# Binder design against an ASCH domain-containing protein

Target sequence: MKSIKFRENLSKLILQGEKDTTWRLFDDKDLTEGDVLNFLVWETGEEFATAKIIDVKETTFQNLTEEDWAGHEKFVSDEEMYKRYTEYYKREVTPDTKVKIIKFELV

Starting binder sequence: SIEAEKAIYRRRMKAVQREIDYVQARLDAMAETQGGSPAYKALERRLAVLDRRQFAIHNVLDSFNPYPPP

Predicted starting complex, target first:
């Protein structure tokens, strides 16, 4: 079973039904529609949910739609968003960078 | 380099996924007529080993990032 990690505050949003989307830029795990995932708390390593990927779409930051944002946290600005994703991946992130939009449902 | 190491673990991730898919397909084909047989149970044990290996590879891939993306 493939696994992905979330910060503890996001794990709470997922369990509350507030977050049902995650974005991945350089998907080393090949997350695919139909995959069943273990969700882990990054800070503790604790399993907190099992989820099924119900949709996968690839786009770019500049082409994100309202549907792509639905169920995902917003950033205070695009500049802050690019900075945060640069920090997450230690690679340059620009409006042209590809984004895999992953929608999931808890099982 | 970090990128060369990532490429090694990406290849390992793909290899373990192919093996998991193969073992799972065999289990699915055997389930109705050979469920619970010694051969079926041996494949179930193999799948458990592969799952642990996949989990370890995922942890290495995660370690290349300072924290998880949202």
């Amino acid at each position: 079973m493939k696994s992905i990690k979330f910060r503890e505050n996001l794990s709470k949003l997922i369990l509350q039904g507030e977050k049902d989307t995650t974005w991945r830029l350089f998907d080393d795990k090949d997350l695919t529609e139909g995959d069943v995932l273990n969700f882990l708390v990054w800070e503790t390593g604790e399993e907190f949910a099992t989820a099924k990927i119900i949709d996968v779409k690839e786009t770019t930051f500049q082409n994100l739609t309202e549907e792509d944002w639905a169920g995902h946290e917003k950033f205070v600005s695009d500049e802050e968003m690019y900075k945060r994703y640069t920090e997450y991946y230690k690679r340059e992130v620009t409006p042209d960078t590809k984004v895999k939009i992953i929608k999931f449902e808890l099982v | 380099s970090i990128e060369a190491e990532k490429a090694i673990y990406r290849r390992r991730m793909k290899a373990v996924q192919r093996e998991i898919d193969y073992v799972q397909a065999r289990l699915d084909a055997m389930a109705e007529t050979q469920g619970g047989s010694p051969a079926y149970k041996a494949l179930e044990r193999r799948l458990a080993v592969l799952d642990r290996r996949q989990f370890a590879i995922h942890n290495v891939l995660d370690s290349f990032n300072p924290y998880p993306p949202p």

Every structure and binding outcome here comes from computation rather than experiment.

## The binder's helices and tail

The first variant is H58E+Y67P. Binder H58, in helix 2, lies against target K2 and K29 and hydrogen-bonds to the backbone of S3, while Y67, in the binder's C-terminal tail, rests on target Y88. Given these mutations, the binder is predicted to bind far worse. The complex is too uncertain to assign contacts, and this variant cannot separate the two changes. The starting design remains the reference.

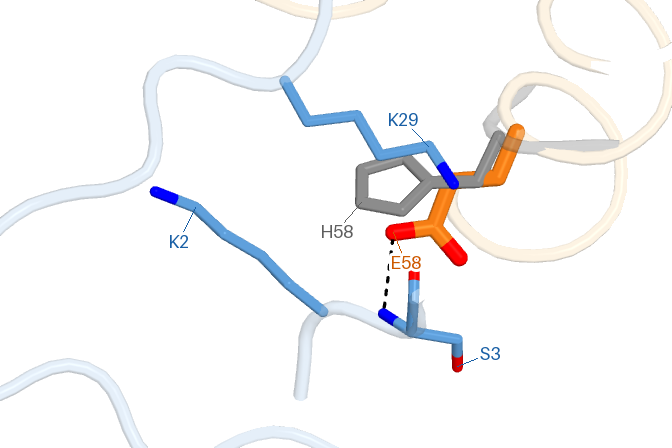
H58E beside target K2, S3 and K29, with the old side chain gray, the new one orange and target residues blue. Throughout, dashed lines are the polar contacts of just the one model drawn; only those that persist from model to model count as bonds in the text.

Q17N shortens a helix 1 side chain that only grazes target K2. The prediction is a large loss of affinity. No dependable binding geometry emerges, and so marginal a contact does not explain the result.

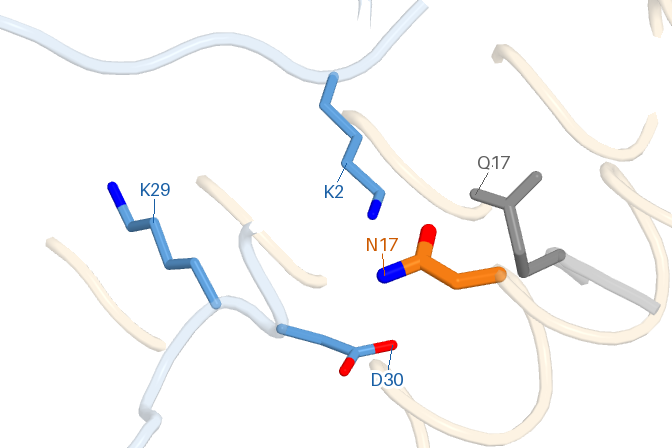
Q17N near target K2, K29 and D30.

The binder is next altered by L61V+P70V. L61, in helix 2, leans on target D28. The terminal P70 sits against target H72, Y85 and Y88, with backbone hydrogen bonds to K19 and T22. The predicted grip loosens, and the binder's placement becomes uncertain. Valine is shorter than leucine, less suited to a helix and less constrained than proline, so either mutation could be responsible.

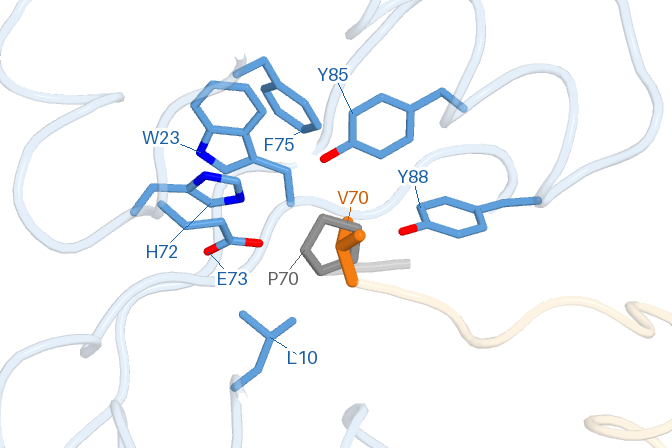
P70V among target W23, H72, E73, Y85 and Y88.

Y67P by itself replaces the tyrosine that rests on target Y88. With it, the binder is expected to bind far worse. Again there is no reliable model of the complex. Following P66, a new proline may leave the tail too stiff to make up for the lost aromatic contact. This mutation would suffice to account for the first variant's result.

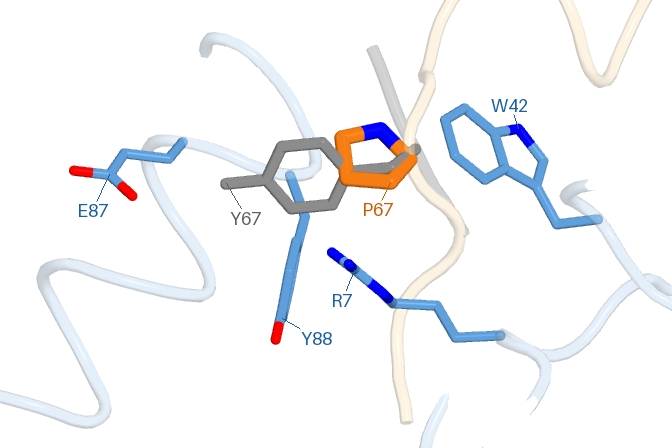
Y67P near target R7, W42, E87 and Y88.

P69L changes a tail proline that nestles against target R24, Y88 and Y89 and hydrogen-bonds to R24 through its backbone. Predicted affinity falls sharply, and the new contacts cannot be established. Proline rings stack well on tyrosine and hold a chain extended, and leucine probably supplies neither the same fit nor the same shape.

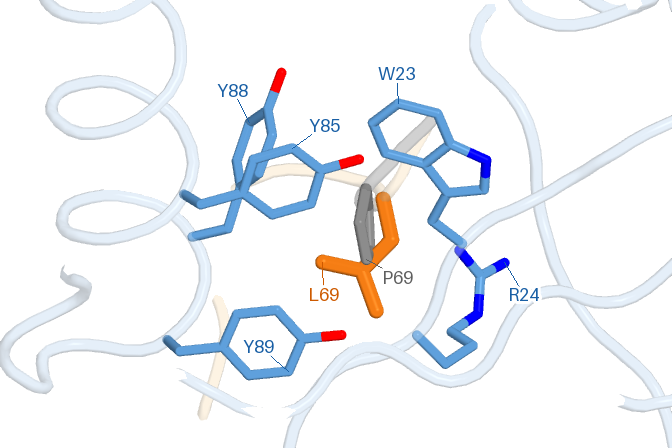
P69L among target W23, R24, Y85, Y88 and Y89.

## Facing target K2, S3 and K29

Q17N+H58E changes both the glutamine at the edge of target K2 and the histidine against K2, K29 and the S3 backbone. The modelled grip tightens, and this variant becomes the reference. E58 keeps the histidine's contacts, fits against S3 and adds a hydrogen bond to that serine, while N17 brushes K2 and K29. An acidic hydrogen-bond acceptor plausibly suits a site flanked by lysines. However, H58E is never tested alone and Q17N alone is strongly unfavorable, so the gain belongs to the pair.

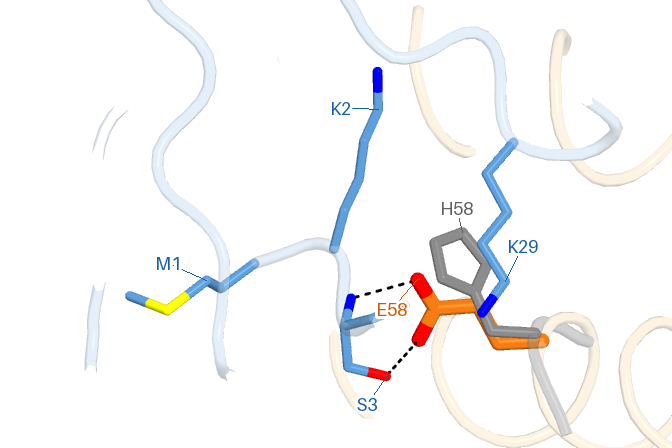
H58E beside target M1, K2, S3 and K29.

M13H replaces a helix 1 methionine lying against target K29. Given this mutation, the binder is predicted to bind better, and the change is carried forward. H13 contacts both K2 and K29, and its polar ring may suit these lysines better than methionine does. Binder R10 also no longer sits close to the like-charged target R91. The gain comes despite binder D51 and Q54 losing hydrogen bonds to the backbones of target M1 and K2, respectively.

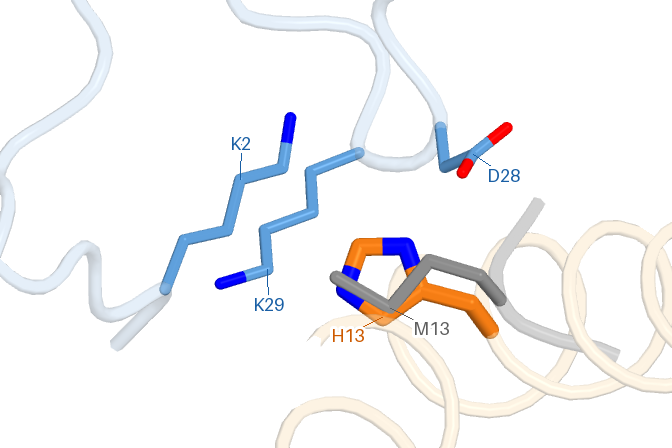
M13H beside target K2, D28 and K29.

## The tail and the edges of the helical face

In I20V+Y67P, the helix 1 isoleucine has no lasting target contact, whereas binder Y67 now lies against target W42 and Y88 and hydrogen-bonds to E87. The result is a large predicted loss of affinity. V20 just reaches target M1. P67 meets R7 and W42, and binder P66 also settles on W42, but position 67 gives up Y88 and E87. That loss is the likelier cause, in keeping with Y67P alone.

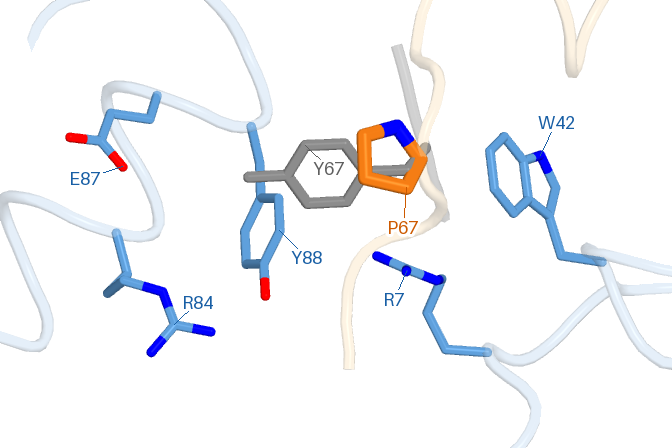
Y67P near target R7, W42, E87 and Y88.

The binder is then altered by N17I+F55I. N17 only skims target K2, and F55, in helix 2, covers target L40. The predicted grip weakens. I17 makes fuller contact with K2 and binder N65 gains Y89, but I55 has no stable partner and binder Q54 comes away from M1. Uncovering the hydrophobic L40 may contribute, although the effect of N17I cannot be separated from it.

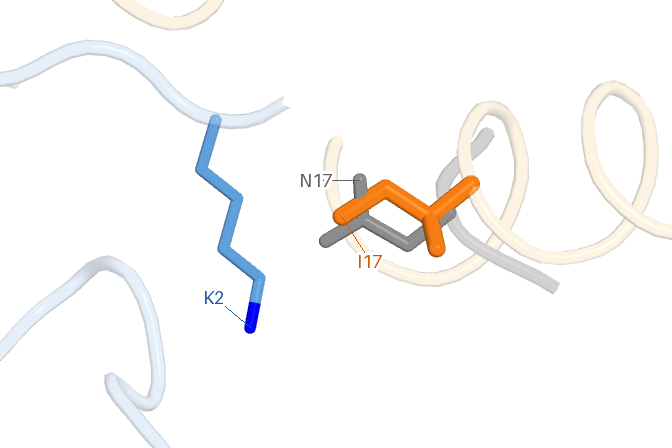
N17I beside target K2.

P66G+Y67P changes adjacent tail residues: P66, which touches target K90, and Y67, with its contacts to W42, E87 and Y88. With both mutations, the binder is predicted to bind better, and this becomes the reference. G66 forms a backbone-to-backbone hydrogen bond with Y88, and P67 lies on W42. Elsewhere, binder N65 meets Y89, Q54 trades contact with M1 for K2, and D51 regains its bond to the M1 backbone. Binder E3 loses a salt bridge to R91, and P70 leaves Y85.

Every variant with proline at both 66 and 67 fares far worse, so context seems decisive. Glycine probably lets the chain turn and hold Y88 through its backbone, making the tyrosine dispensable. P66G is not tested alone.

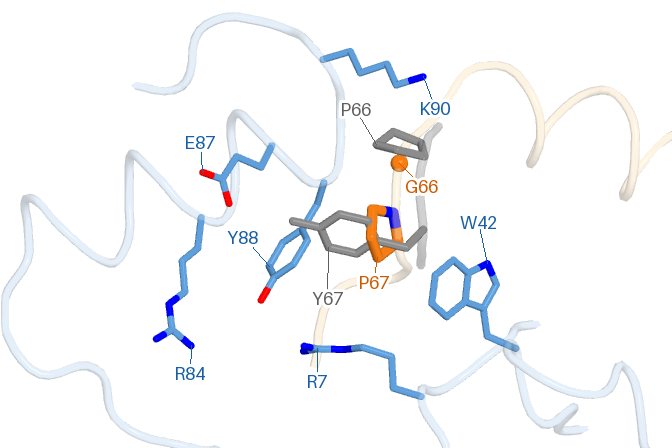
P66G+Y67P near target R7, W42, Y88 and K90.

D62W+P70E changes the helix 2 aspartate that forms salt bridges with target K5 and K29, along with the terminal proline. In this reference, P70 sits against target H72, E73 and Y88, and its backbone hydrogen-bonds to T22, W23 and H72. Predicted affinity drops steeply, with no trustworthy placement of the binder. Tryptophan cannot pair with the lysines as an acid does, and glutamate puts a flexible, negative side chain near E73. Either could be the cause.

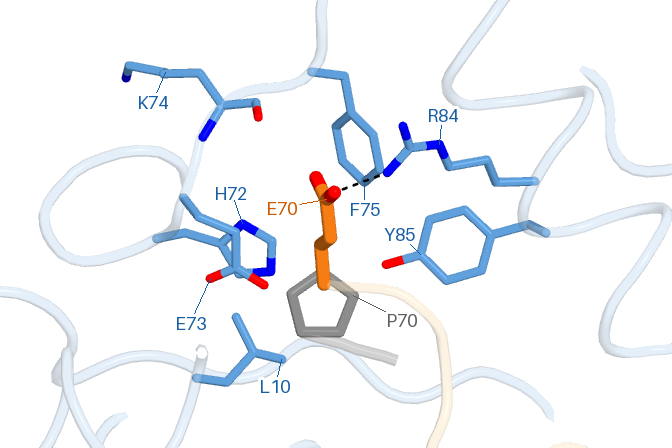
P70E near target H72, E73, F75 and Y85.

## The helices near target M1, S3 and L40

E5I+I20V alters two helix 1 residues, neither in sustained contact with the target. The modelled grip stays about as it was, and the reference is kept. I5 remains clear of the target, V20 brushes M1, and binder Q54 gains contact with M1. These peripheral changes seem to matter little, which also points toward Y67P in the earlier I20V+Y67P result.

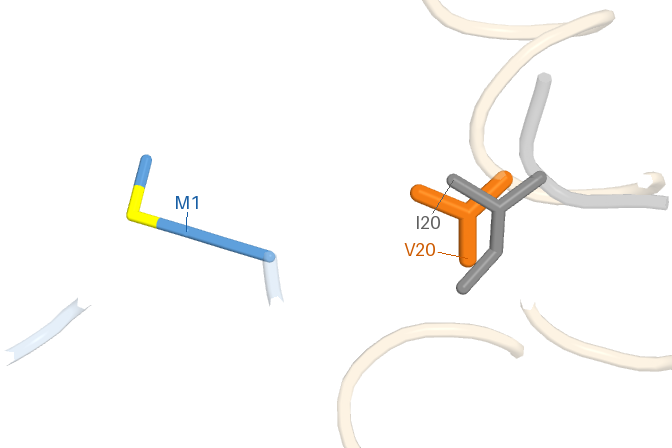
I20V near target M1.

F55L replaces the ring that covers target L40. Given this mutation, the binder is expected to bind much the same, so F55 stays. L55 makes only light contact with S3 and L40. Close aromatic packing here appears optional, which cautions against blaming the N17I+F55I loss on L40 alone.

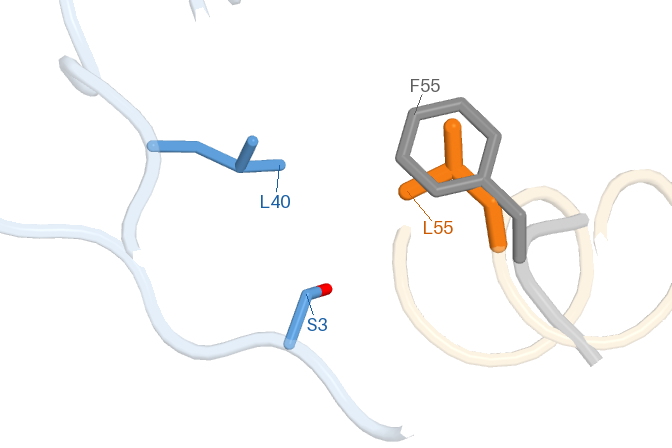
F55L beside target S3 and L40.

In I2V+Q54L, binder I2 has no persistent target contact, while Q54, in helix 2, hydrogen-bonds to the backbone of target M1 and lies along K2. Predicted affinity is about level, and neither mutation is kept. V2 stays off the interface, L54 rests on M1, and binder F55 loses L40. Hydrophobic contact with the methionine may offset what is given up.

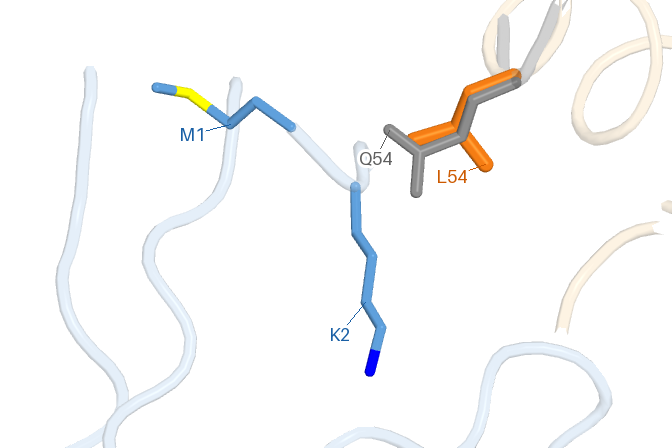
Q54L beside target M1 and K2.

The binder is altered by E58W, replacing the glutamate that hydrogen-bonds to target S3 and lies against K2 and K29. Its predicted grip is greatly loosened, and no clear binding arrangement remains. Histidine and glutamate both fit here, so the likely problem is tryptophan's bulk, together with the loss of the bonds to S3.

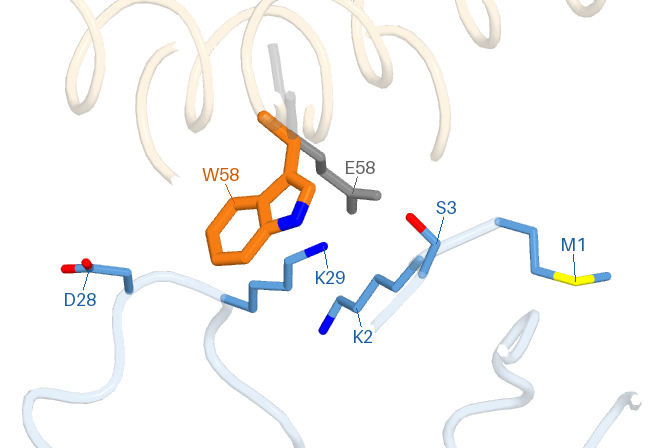
E58W among target K2, S3, D28 and K29.

## Contacts with target M1 and W42

Q54M+P67Y changes the glutamine bonded to the target M1 backbone and the proline lying on W42. With these mutations, the binder is predicted to bind far worse. M54 hardly reaches M1. Y67 contacts R7, W42 and Y88, but binder P68 loses its backbone hydrogen bond to R7. After G66, proline may be needed to keep the tail in register. The tolerance of leucine at 54 hints that P67Y matters more, though neither mutation is isolated.

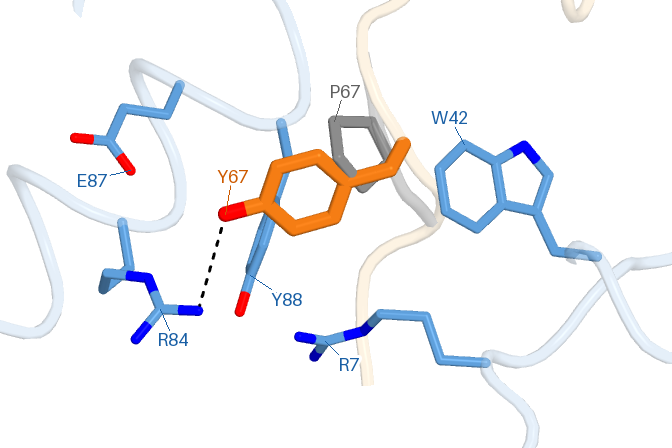
P67Y near target R7, W42, E87 and Y88.

A15R+Q54L changes a helix 1 alanine with no regular target contact, plus the glutamine at target M1 and K2. The prediction is roughly unchanged affinity, and the reference stands. R15 finds no partner, L54 again rests on M1, and binder F55 again leaves L40. The repeated result suggests that leucine at 54 is an even trade.

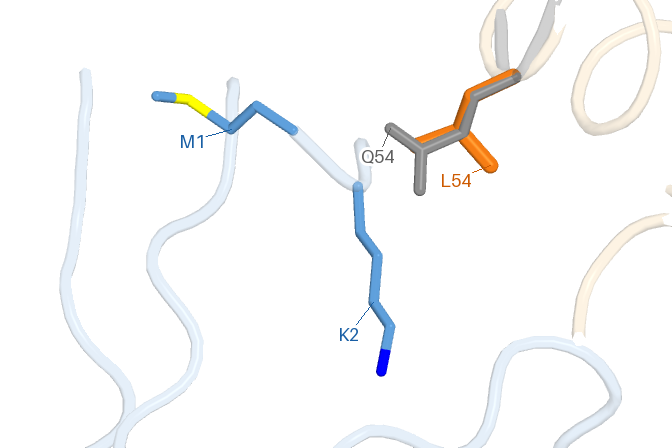
Q54L beside target M1 and K2.

## What the target wants

The best design carries M13H+Q17N+H58E+P66G+Y67P. It is predicted to bind far better than the start, and its interface is modelled with confidence.

Final binder sequence: SIEAEKAIYRRRHKAVNREIDYVQARLDAMAETQGGSPAYKALERRLAVLDRRQFAIENVLDSFNGPPPP

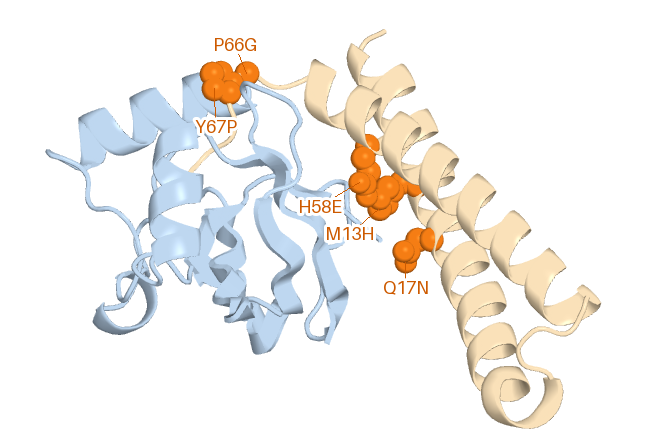
The whole final complex, with the target pale blue, the binder pale orange and the side chains that differ from the start as orange spheres.

The predictions favor polar and acidic side chains facing the target's lysines. On the binder, this means histidine at 13 against K2 and K29, glutamate at 58 bonding to S3 (favored together with N17), and aspartate at 62 bridging K5 and K29. Binder R10 and L61 flank target D28, and N59 hydrogen-bonds to K5, though none is tested individually.

They also favor a tail of glycine at 66 followed by prolines from 67 to 70. Its rings lie against the target's aromatic residues, including F6, W42, H72, Y85, Y88 and Y89, while its backbone hydrogen-bonds to R7, T22, W23, H72 and Y88. Positions 66 and 67 are best treated as a unit.

The modelled interface tolerates leucine at binder 54 or 55 and the changes tried at 2, 5, 15 and 20, without benefit. The predictions argue against tryptophan at 58, leucine at 69, Q17N without H58E, and proline at both 66 and 67. On the weaker evidence of paired mutations, they also discourage replacing L61, D62 or P70, combining isoleucines at 17 and 55, and restoring Y67 once G66 is in place.